# Binder substitutions against a bacterial DUF1415 protein

The target is a bacterial DUF1415 domain-containing protein, and the sequence shown may be just one domain of it. The site is a mostly helical surface with both polar and hydrophobic side chains. The binder is an 89-residue minibinder.

Target sequence: MVVGLNLCPFSHNVIAQDQVYYAICDATIDAQLKQFYVNELQRLLGANENDVATSLLMFTRGLEEFDDYLDLLDWFQQLLEKAELTEHVQLASFHPQYQFEGVAANDLSHFTNRSPYPTIHLLRQDQMTKALAHVLDPKKIYIDNIKTLNKLGRQQVEALCPWGK

Starting binder: DELMEQLEAVIEWFERRGRRDIDAEEIFEFLRSQYQSAQDNPEQVRFFRRILRVIVEEALDFFEDNDDDDFPDFPDVIEALRDLLDLLN

Here is the predicted structure of the unmutated complex.
């Protein structure tokens, strides 16, 4: 989805080089979800960036409710901050029912972060810096993505993202 | 080493007590997961001590906030967690 519409320049380049580690969690219990996150965070931090540039954590059974997802995402972020890891890793969030705070519920921009499953993308700060080094205006990426969604229209966007409603 | 021995002691304490409280069990499983990860992948735990410290701090906060007379073993685990936290600092 994101790569197919060129919505994220980092994702397109990294997928083409086969440097994405995909991890799947089918747990539903908070402790197991937290264990999964911590284990995959440690895997990324311990791996050579040329072998694993980034990780996608997909939750196939848990976090179906967006509010529950947001609560756990806050815990994930607080772990990074308390462990002083934010200079190494940042998180990007995706969910089937993703909604940006303060944006009208029917706005097409929400689809930029909608995904088939609840997903956390672990991004290395170094890799993000490298990906953005060739971008004149990083905020324009977001603006261009919204323009793309608006040009497609709701019917076509919903056909591409049937999970997002 | 001393950190891993103390972590094992905390885990063993939980195992001897059995399942008393669902939230306590979740904390125990989290600590057990961290012990196992360090044993299985010692070369991949670059930031292990920083992450474990955060987990232990949250566990300690839980048990101190929920020191209930219905669960008289909580004072013992609080002391064990404080000892573990001292090793992490």
């Amino acid at each position: 989805m994101v790569v197919g519409l060129n919505l994220c320049p980092f994702s397109h380049n990294v997928i083409a080089q086969d440097q994405v580690y995909y991890a799947i969690c089918d747990a539903t219990i908070d402790a197991q979800l937290k264990q999964f996150y911590v284990n995959e965070l440690q895997r990324l931090l311990g791996a050579n960036e040329n072998d694993v540039a980034t990780s996608l954590l997909m939750f196939t059974r848990g976090l179906e409710e967006f509010d529950d997802y947001l609560d756990l995402l806050d815990w994930f972020q607080q772990l990074l901050e308390k462990a002083e890891l934010t200079e190494h890793v940042q998180l990007a969030s995706f969910h089937p029912q993703y909604q940006f705070e303060g944006v009208a519920a029917n706005d097409l921009s929400h689809f930029t972060n909608r995904s088939p499953y609840p997903t956390i993308h672990l991004l290395r700060q170094d890799q993000m810096t490298k990906a953005l080094a060739h971008v004149l205006d990083p905020k324009k990426i977001y603006i261009d993505n919204i323009k793309t969604l608006n040009k497609l229209g709701r019917q076509q966007v919903e056909a591409l993202c049937p999970w997002g409603k | 080493d001393e950190l891993m021995e103390q972590l094992e002691a905390v885990i063993e304490w939980f195992e001897r007590r059995g399942r008393r409280d669902i939230d306590a069990e979740e904390i125990f499983e989290f600590l057990r997961s961290q012990y196992q990860s360090a044993q299985d992948n010692p070369e991949q735990v670059r930031f292990f001590r920083r992450i474990l410290r955060v987990i232990v701090e949250e566990a300690l906060d839980f048990f101190e906030d929920n020191d209930d007379d219905d669960f008289p073993d909580f004072p013992d685990v609080i002391e064990a967690l404080r000892d573990l936290l001292d090793l992490l600092n």

The starting binder's second helix lies against target residues including Ala31, Gln35 and Val38, while its third meets Leu45, Trp75, Leu79 and Leu85, among others. None of these binders has been made or tested, so all structures and outcomes are computed. Each trial makes substitutions in the current lead, the best binder so far, and is compared with it.

## Trial 1

Assess whether p.Asp40Asn damages binding to the target.

Prediction: It doesn't; binding is stable. Binder residue 40 sits in a loop and makes no lasting target contact as either Asp or Asn, so its charge seems unimportant. The starting binder remains the current lead.

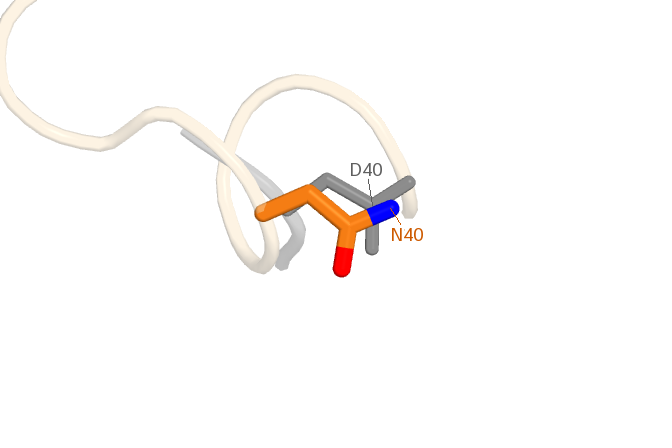
Close-up of p.Asp40Asn, with no target residue near enough to draw; close-ups show old side chains in gray, new ones in orange and target residues in blue. Dashes in these pictures mark polar contacts in a single prediction; the description keeps to bonds found in a majority of the models.

## Trial 2

In which direction does p.Glu26Gln + p.Gln44Arg + p.Ile51Phe push binding?

Prediction: Sharply downward, and no reliable bound arrangement emerges. In the current lead, Glu26 rests on target Ala31, Gln44 grazes target Gln42 and Gly46, and Ile51 nestles against target Gln42 and Leu85. A bulky ring at 51 may not fit, but no substitution can be singled out. All are dropped.

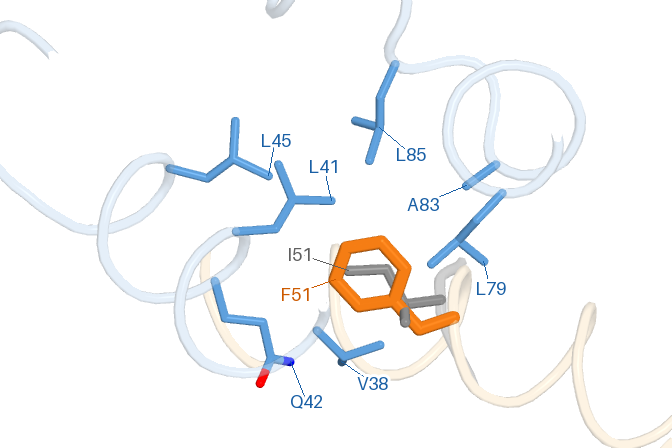
Close-up of p.Ile51Phe among target residues including Gln42, Leu79 and Leu85.

## Trial 3

Does p.Glu58Tyr strengthen the binder's hold on the target?

Prediction: No, binding stays roughly where it was. On the third helix, Glu58 touches and hydrogen-bonds to target Trp75. Tyrosine loses the bond but lies against target Trp75 and Lys82, perhaps an even trade. The current lead is unchanged.

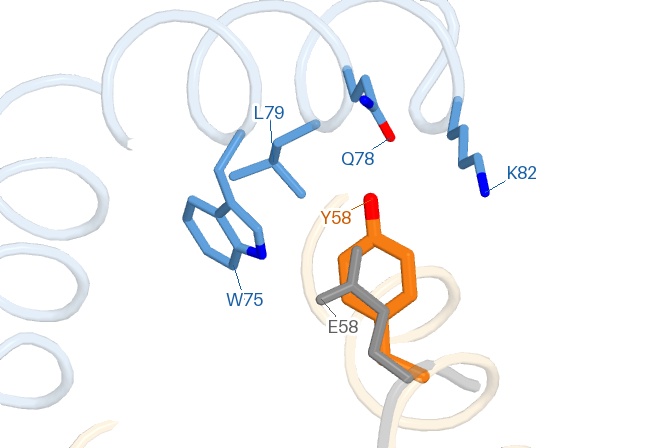
Close-up of p.Glu58Tyr with target Trp75, Gln78, Leu79 and Lys82.

## Trial 4

Does p.Val54Ile undermine what the current lead does well?

Prediction: Yes, it weakens binding. Both side chains at this third-helix position contact target Leu79, Lys82 and Ala83, so the contacts don't explain the loss. The space may be too snug for an extra carbon. Val54 stays.

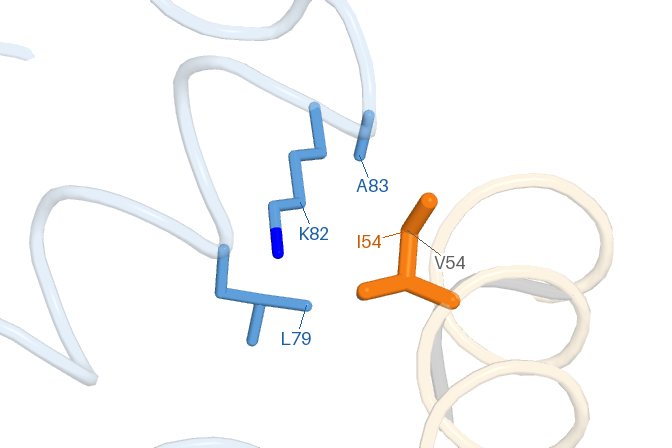
Close-up of p.Val54Ile with target Leu79, Lys82 and Ala83.

## Trial 5

Is the p.Arg53Gly variant worse at binding than the current lead?

Prediction: No, they're comparable. Glycine gives up the hydrogen bond from binder Arg53 to the backbone of target Lys82, and the binder shifts position. That bond appears dispensable, but with nothing gained overall, Arg53 stays.

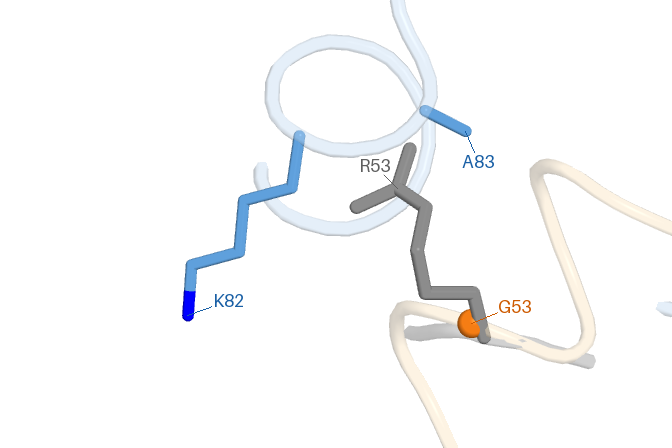
Close-up of p.Arg53Gly with target Lys82 and Ala83.

## Trial 6

Is this binder improved by p.Ile27Arg?

Prediction: It appears so. Ile27, on the second helix, has no lasting target contact, whereas arginine just reaches target Gln35. Binder Phe30 leaves target Lys34 and Trp75 and, along with binder Gln34, engages target Asn39. Similar rearrangements occur in trials 3 to 5 without benefit, so they are an incomplete explanation. A long polar side chain may suit this polar patch. The variant becomes the current lead.

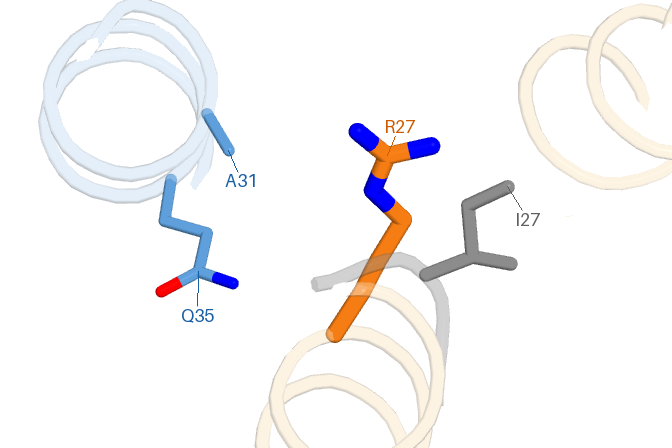
Close-up of p.Ile27Arg with target Ala31 and Gln35, the old binder superimposed on the new pose.

## Trial 7

Assess whether p.Glu43Arg damages binding to the target.

Prediction: It doesn't; binding improves. Glu43, on the third helix, has no stable partner on the target. Arginine can donate a hydrogen bond to a carbonyl, and here it bonds to the backbone of target Leu45. It also nears the like-charged target Arg124, evidently at a tolerable cost. Arg43 joins Arg27 in the current lead.

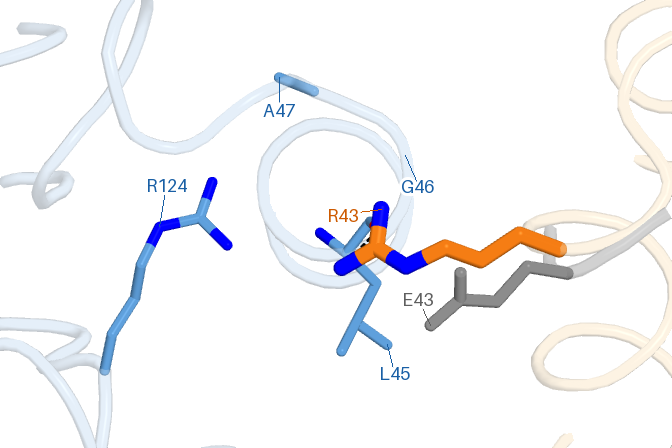
Close-up of p.Glu43Arg with target Leu45, Gly46, Ala47 and Arg124.

## Trial 8

In which direction does p.Asp23Tyr + p.Gln34Ile + p.Ala80Tyr push binding?

Prediction: Downward. Binder Gln34 hydrogen-bonds to target Asn39, while isoleucine cannot and only brushes target Val38 and Gln42. Tyr23 loses aspartate's light touch on target Ala31, and binder position 80 makes no lasting contact either way. Binder Arg43 also loses its bond to the target backbone. Removing the amide at 34 is a plausible cause, though not isolated. The set is discarded.

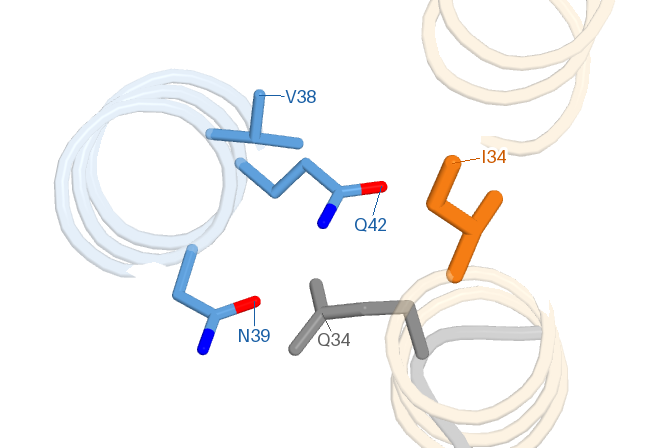
Close-up of p.Gln34Ile with target Val38, Asn39 and Gln42.

## Trial 9

Does p.Glu58Gln strengthen the binder's hold on the target?

Prediction: No, binding gets weaker. Glutamine keeps the hydrogen bond to target Trp75 and leans on its ring, while binder Phe48 loses contact with target Gln42. Lost charge alone is an unconvincing explanation, since uncharged tyrosine is tolerated in trial 3. The cause is unclear, and Glu58 stays.

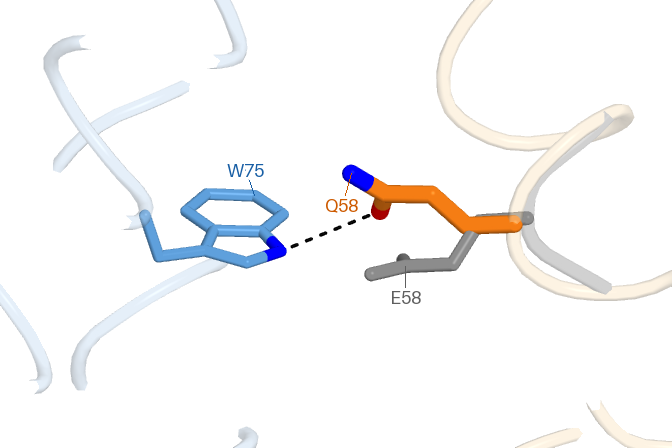
Close-up of p.Glu58Gln with target Trp75.

## Trial 10

Does p.Phe47Ala + p.Phe48Tyr + p.Ile51Thr undermine what the current lead does well?

Prediction: Yes, severely, leaving no dependable model of the complex. In the current lead, Phe47 covers target Leu45, Leu85 and His88, Phe48 meets target Gln42, and Ile51 sits among target Leu41, Gln42, Leu79 and Leu85. Smaller or more polar side chains probably dismantle this hydrophobic cluster, although their separate effects are unknown. None is kept.

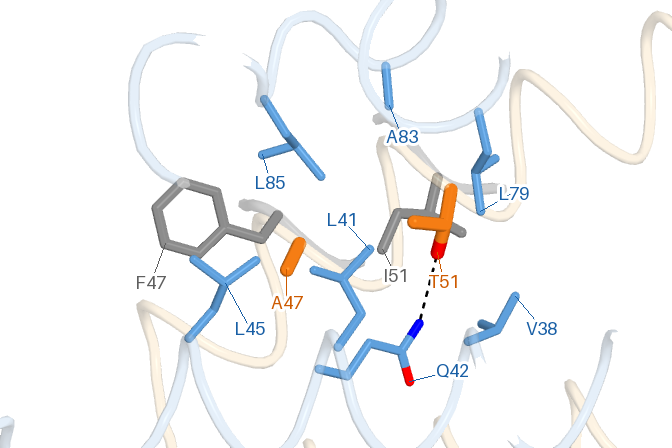
Close-up of p.Phe47Ala + p.Ile51Thr among target residues including Leu41, Leu45, Leu79 and Leu85.

## Trial 11

Is the p.Arg27Tyr + p.Phe47Leu + p.Glu58Phe variant worse at binding than the current lead?

Prediction: Yes, worse. Binder Tyr27 lies against target Lys34 and Gln35, removing arginine's like-charge approach to that lysine. Leu47 keeps target Leu45 and Leu85 but trades His88 for Gln42. Phe58 contacts target Trp75, Gln78 and Lys82 without glutamate's hydrogen bond. The new packing apparently fails to offset what is lost, and the blame cannot be apportioned. The current lead stands.

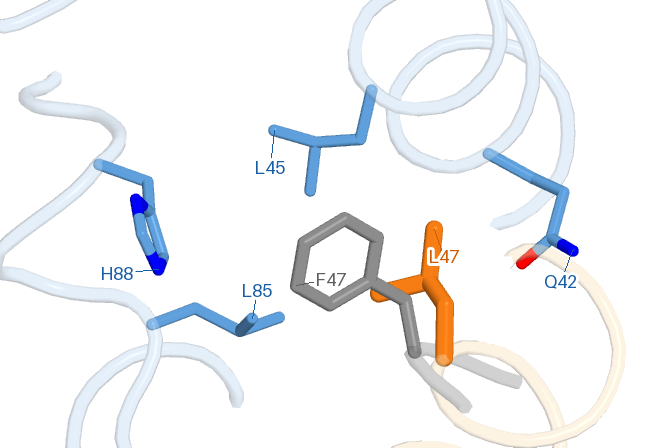
Close-up of p.Phe47Leu with target Gln42, Leu45, Leu85 and His88.

## Trial 12

Is this binder improved by p.Asp21Ala?

Prediction: It appears not; binding hardly changes. Neither side chain at this loop position holds onto the target. Binder Arg43's bond to the target backbone disappears without clear cost, which cautions against crediting that bond alone for trial 7. Asp21 stays.

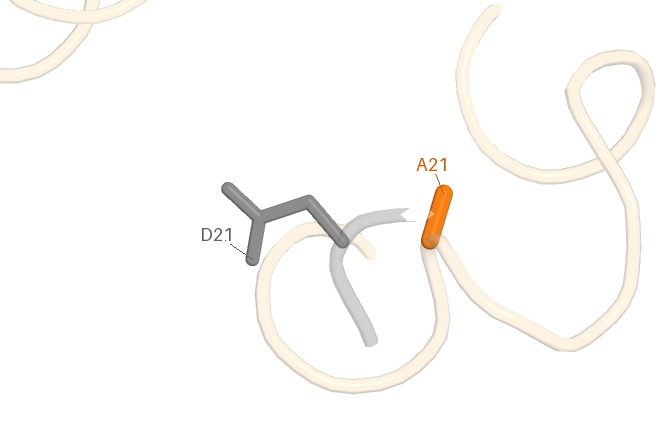
Close-up of p.Asp21Ala, with no target residue near enough to draw.

## Trial 13

Assess whether p.Asp23Tyr damages binding to the target.

Prediction: It doesn't; binding is stable. On the second helix, Asp23 only skims target Ala31, and tyrosine finds no lasting partner. This suggests that the loss in trial 8 involves the other substitutions. The current lead is unchanged.

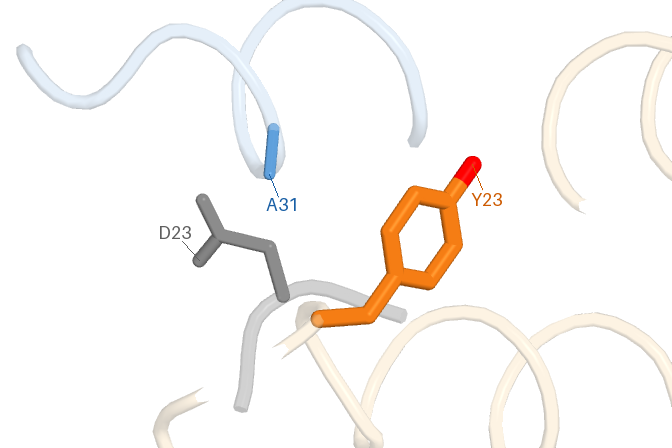
Close-up of p.Asp23Tyr with target Ala31.

## Trial 14

In which direction does p.Asp23Tyr + p.Phe30Ser + p.Phe74Tyr push binding?

Prediction: Upward. Binder Phe30 lies across target Gln35, Val38 and Asn39, whereas serine's hydroxyl hydrogen-bonds to both amides. Tyr23 now reaches target Ile29 and Gln32, binder Arg27 settles against target Gln35, and binder Ile55 meets target Val38. Position 74, on the binder's fourth helix, has no lasting target contact before or after.

A small polar residue at 30 may let the second helix sit closer. Tyr23 alone brings no gain, but the roles of Ser30 and Tyr74 are not separated. All three enter the current lead.

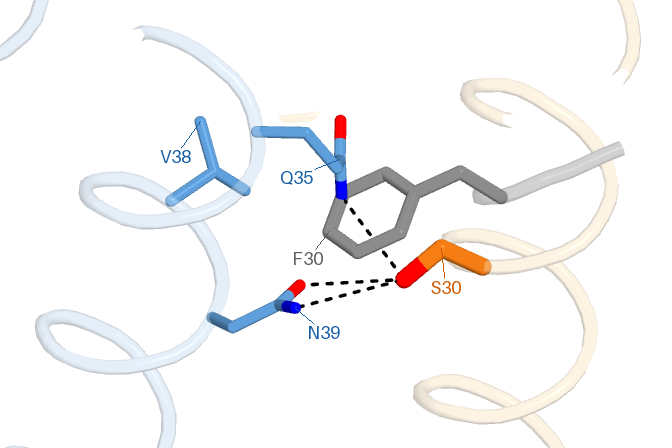
Close-up of p.Phe30Ser with target Gln35, Val38 and Asn39.

## Trial 15

Does p.Gln34Ile + p.Phe71Gly + p.Asp83Arg strengthen the binder's hold on the target?

Prediction: No, binding gets much weaker. Ile34 again forfeits the hydrogen bond to target Asn39 and only grazes target Val38 and Gln42. The binder shifts, and its Tyr23 and Arg27 lose their packing against the target. Binder positions 71 and 83 have no lasting target contact, though removing the ring at 71 could loosen the fold. Ile34 is again suspect without being isolated, and the set is dropped.

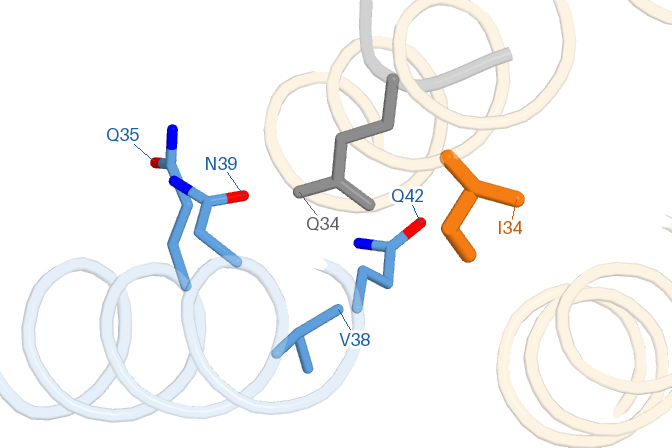
Close-up of p.Gln34Ile with target Gln35, Val38, Asn39 and Gln42.

## The best design and what the target wants

The best design comes from trial 14 and carries p.Asp23Tyr + p.Ile27Arg + p.Phe30Ser + p.Glu43Arg + p.Phe74Tyr. It is predicted to bind far better than the starting binder, with a confidently modelled interface.

Final binder: DELMEQLEAVIEWFERRGRRDIYAEERFESLRSQYQSAQDNPRQVRFFRRILRVIVEEALDFFEDNDDDDFPDYPDVIEALRDLLDLLN

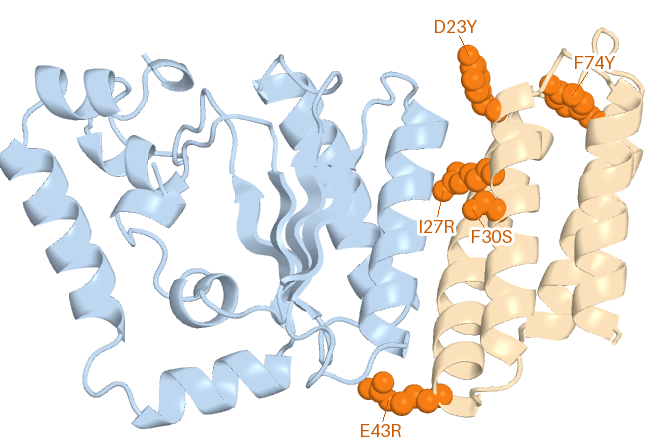
The whole final complex, with the target in pale blue, the binder in pale orange and side chains that differ from the start as orange spheres.

On the binder's third helix, the predictions favor hydrophobic side chains of the right size: Phe47, Ile51 and Val54 against target Leu41, Leu45, Leu79 and Leu85, flanked by Phe48 and Ile55. They also favor arginine at binder position 43, near the backbone of target Leu45, and retaining Glu58 beside target Trp75, although tyrosine there is tolerated.

On the second helix, they favor hydrogen-bonding side chains, with Arg27, Ser30 and Gln34 meeting target Gln35 and Asn39. Binder Tyr23 adds packing in that setting but does not help alone. Binder positions 21, 40 and 53 tolerate the substitutions tried.

The predictions argue against isoleucine at binder position 54 and glutamine at 58. On the weaker evidence of combined substitutions, they also discourage isoleucine at 34, shrinking Phe47, and making Ile51 bulkier or polar.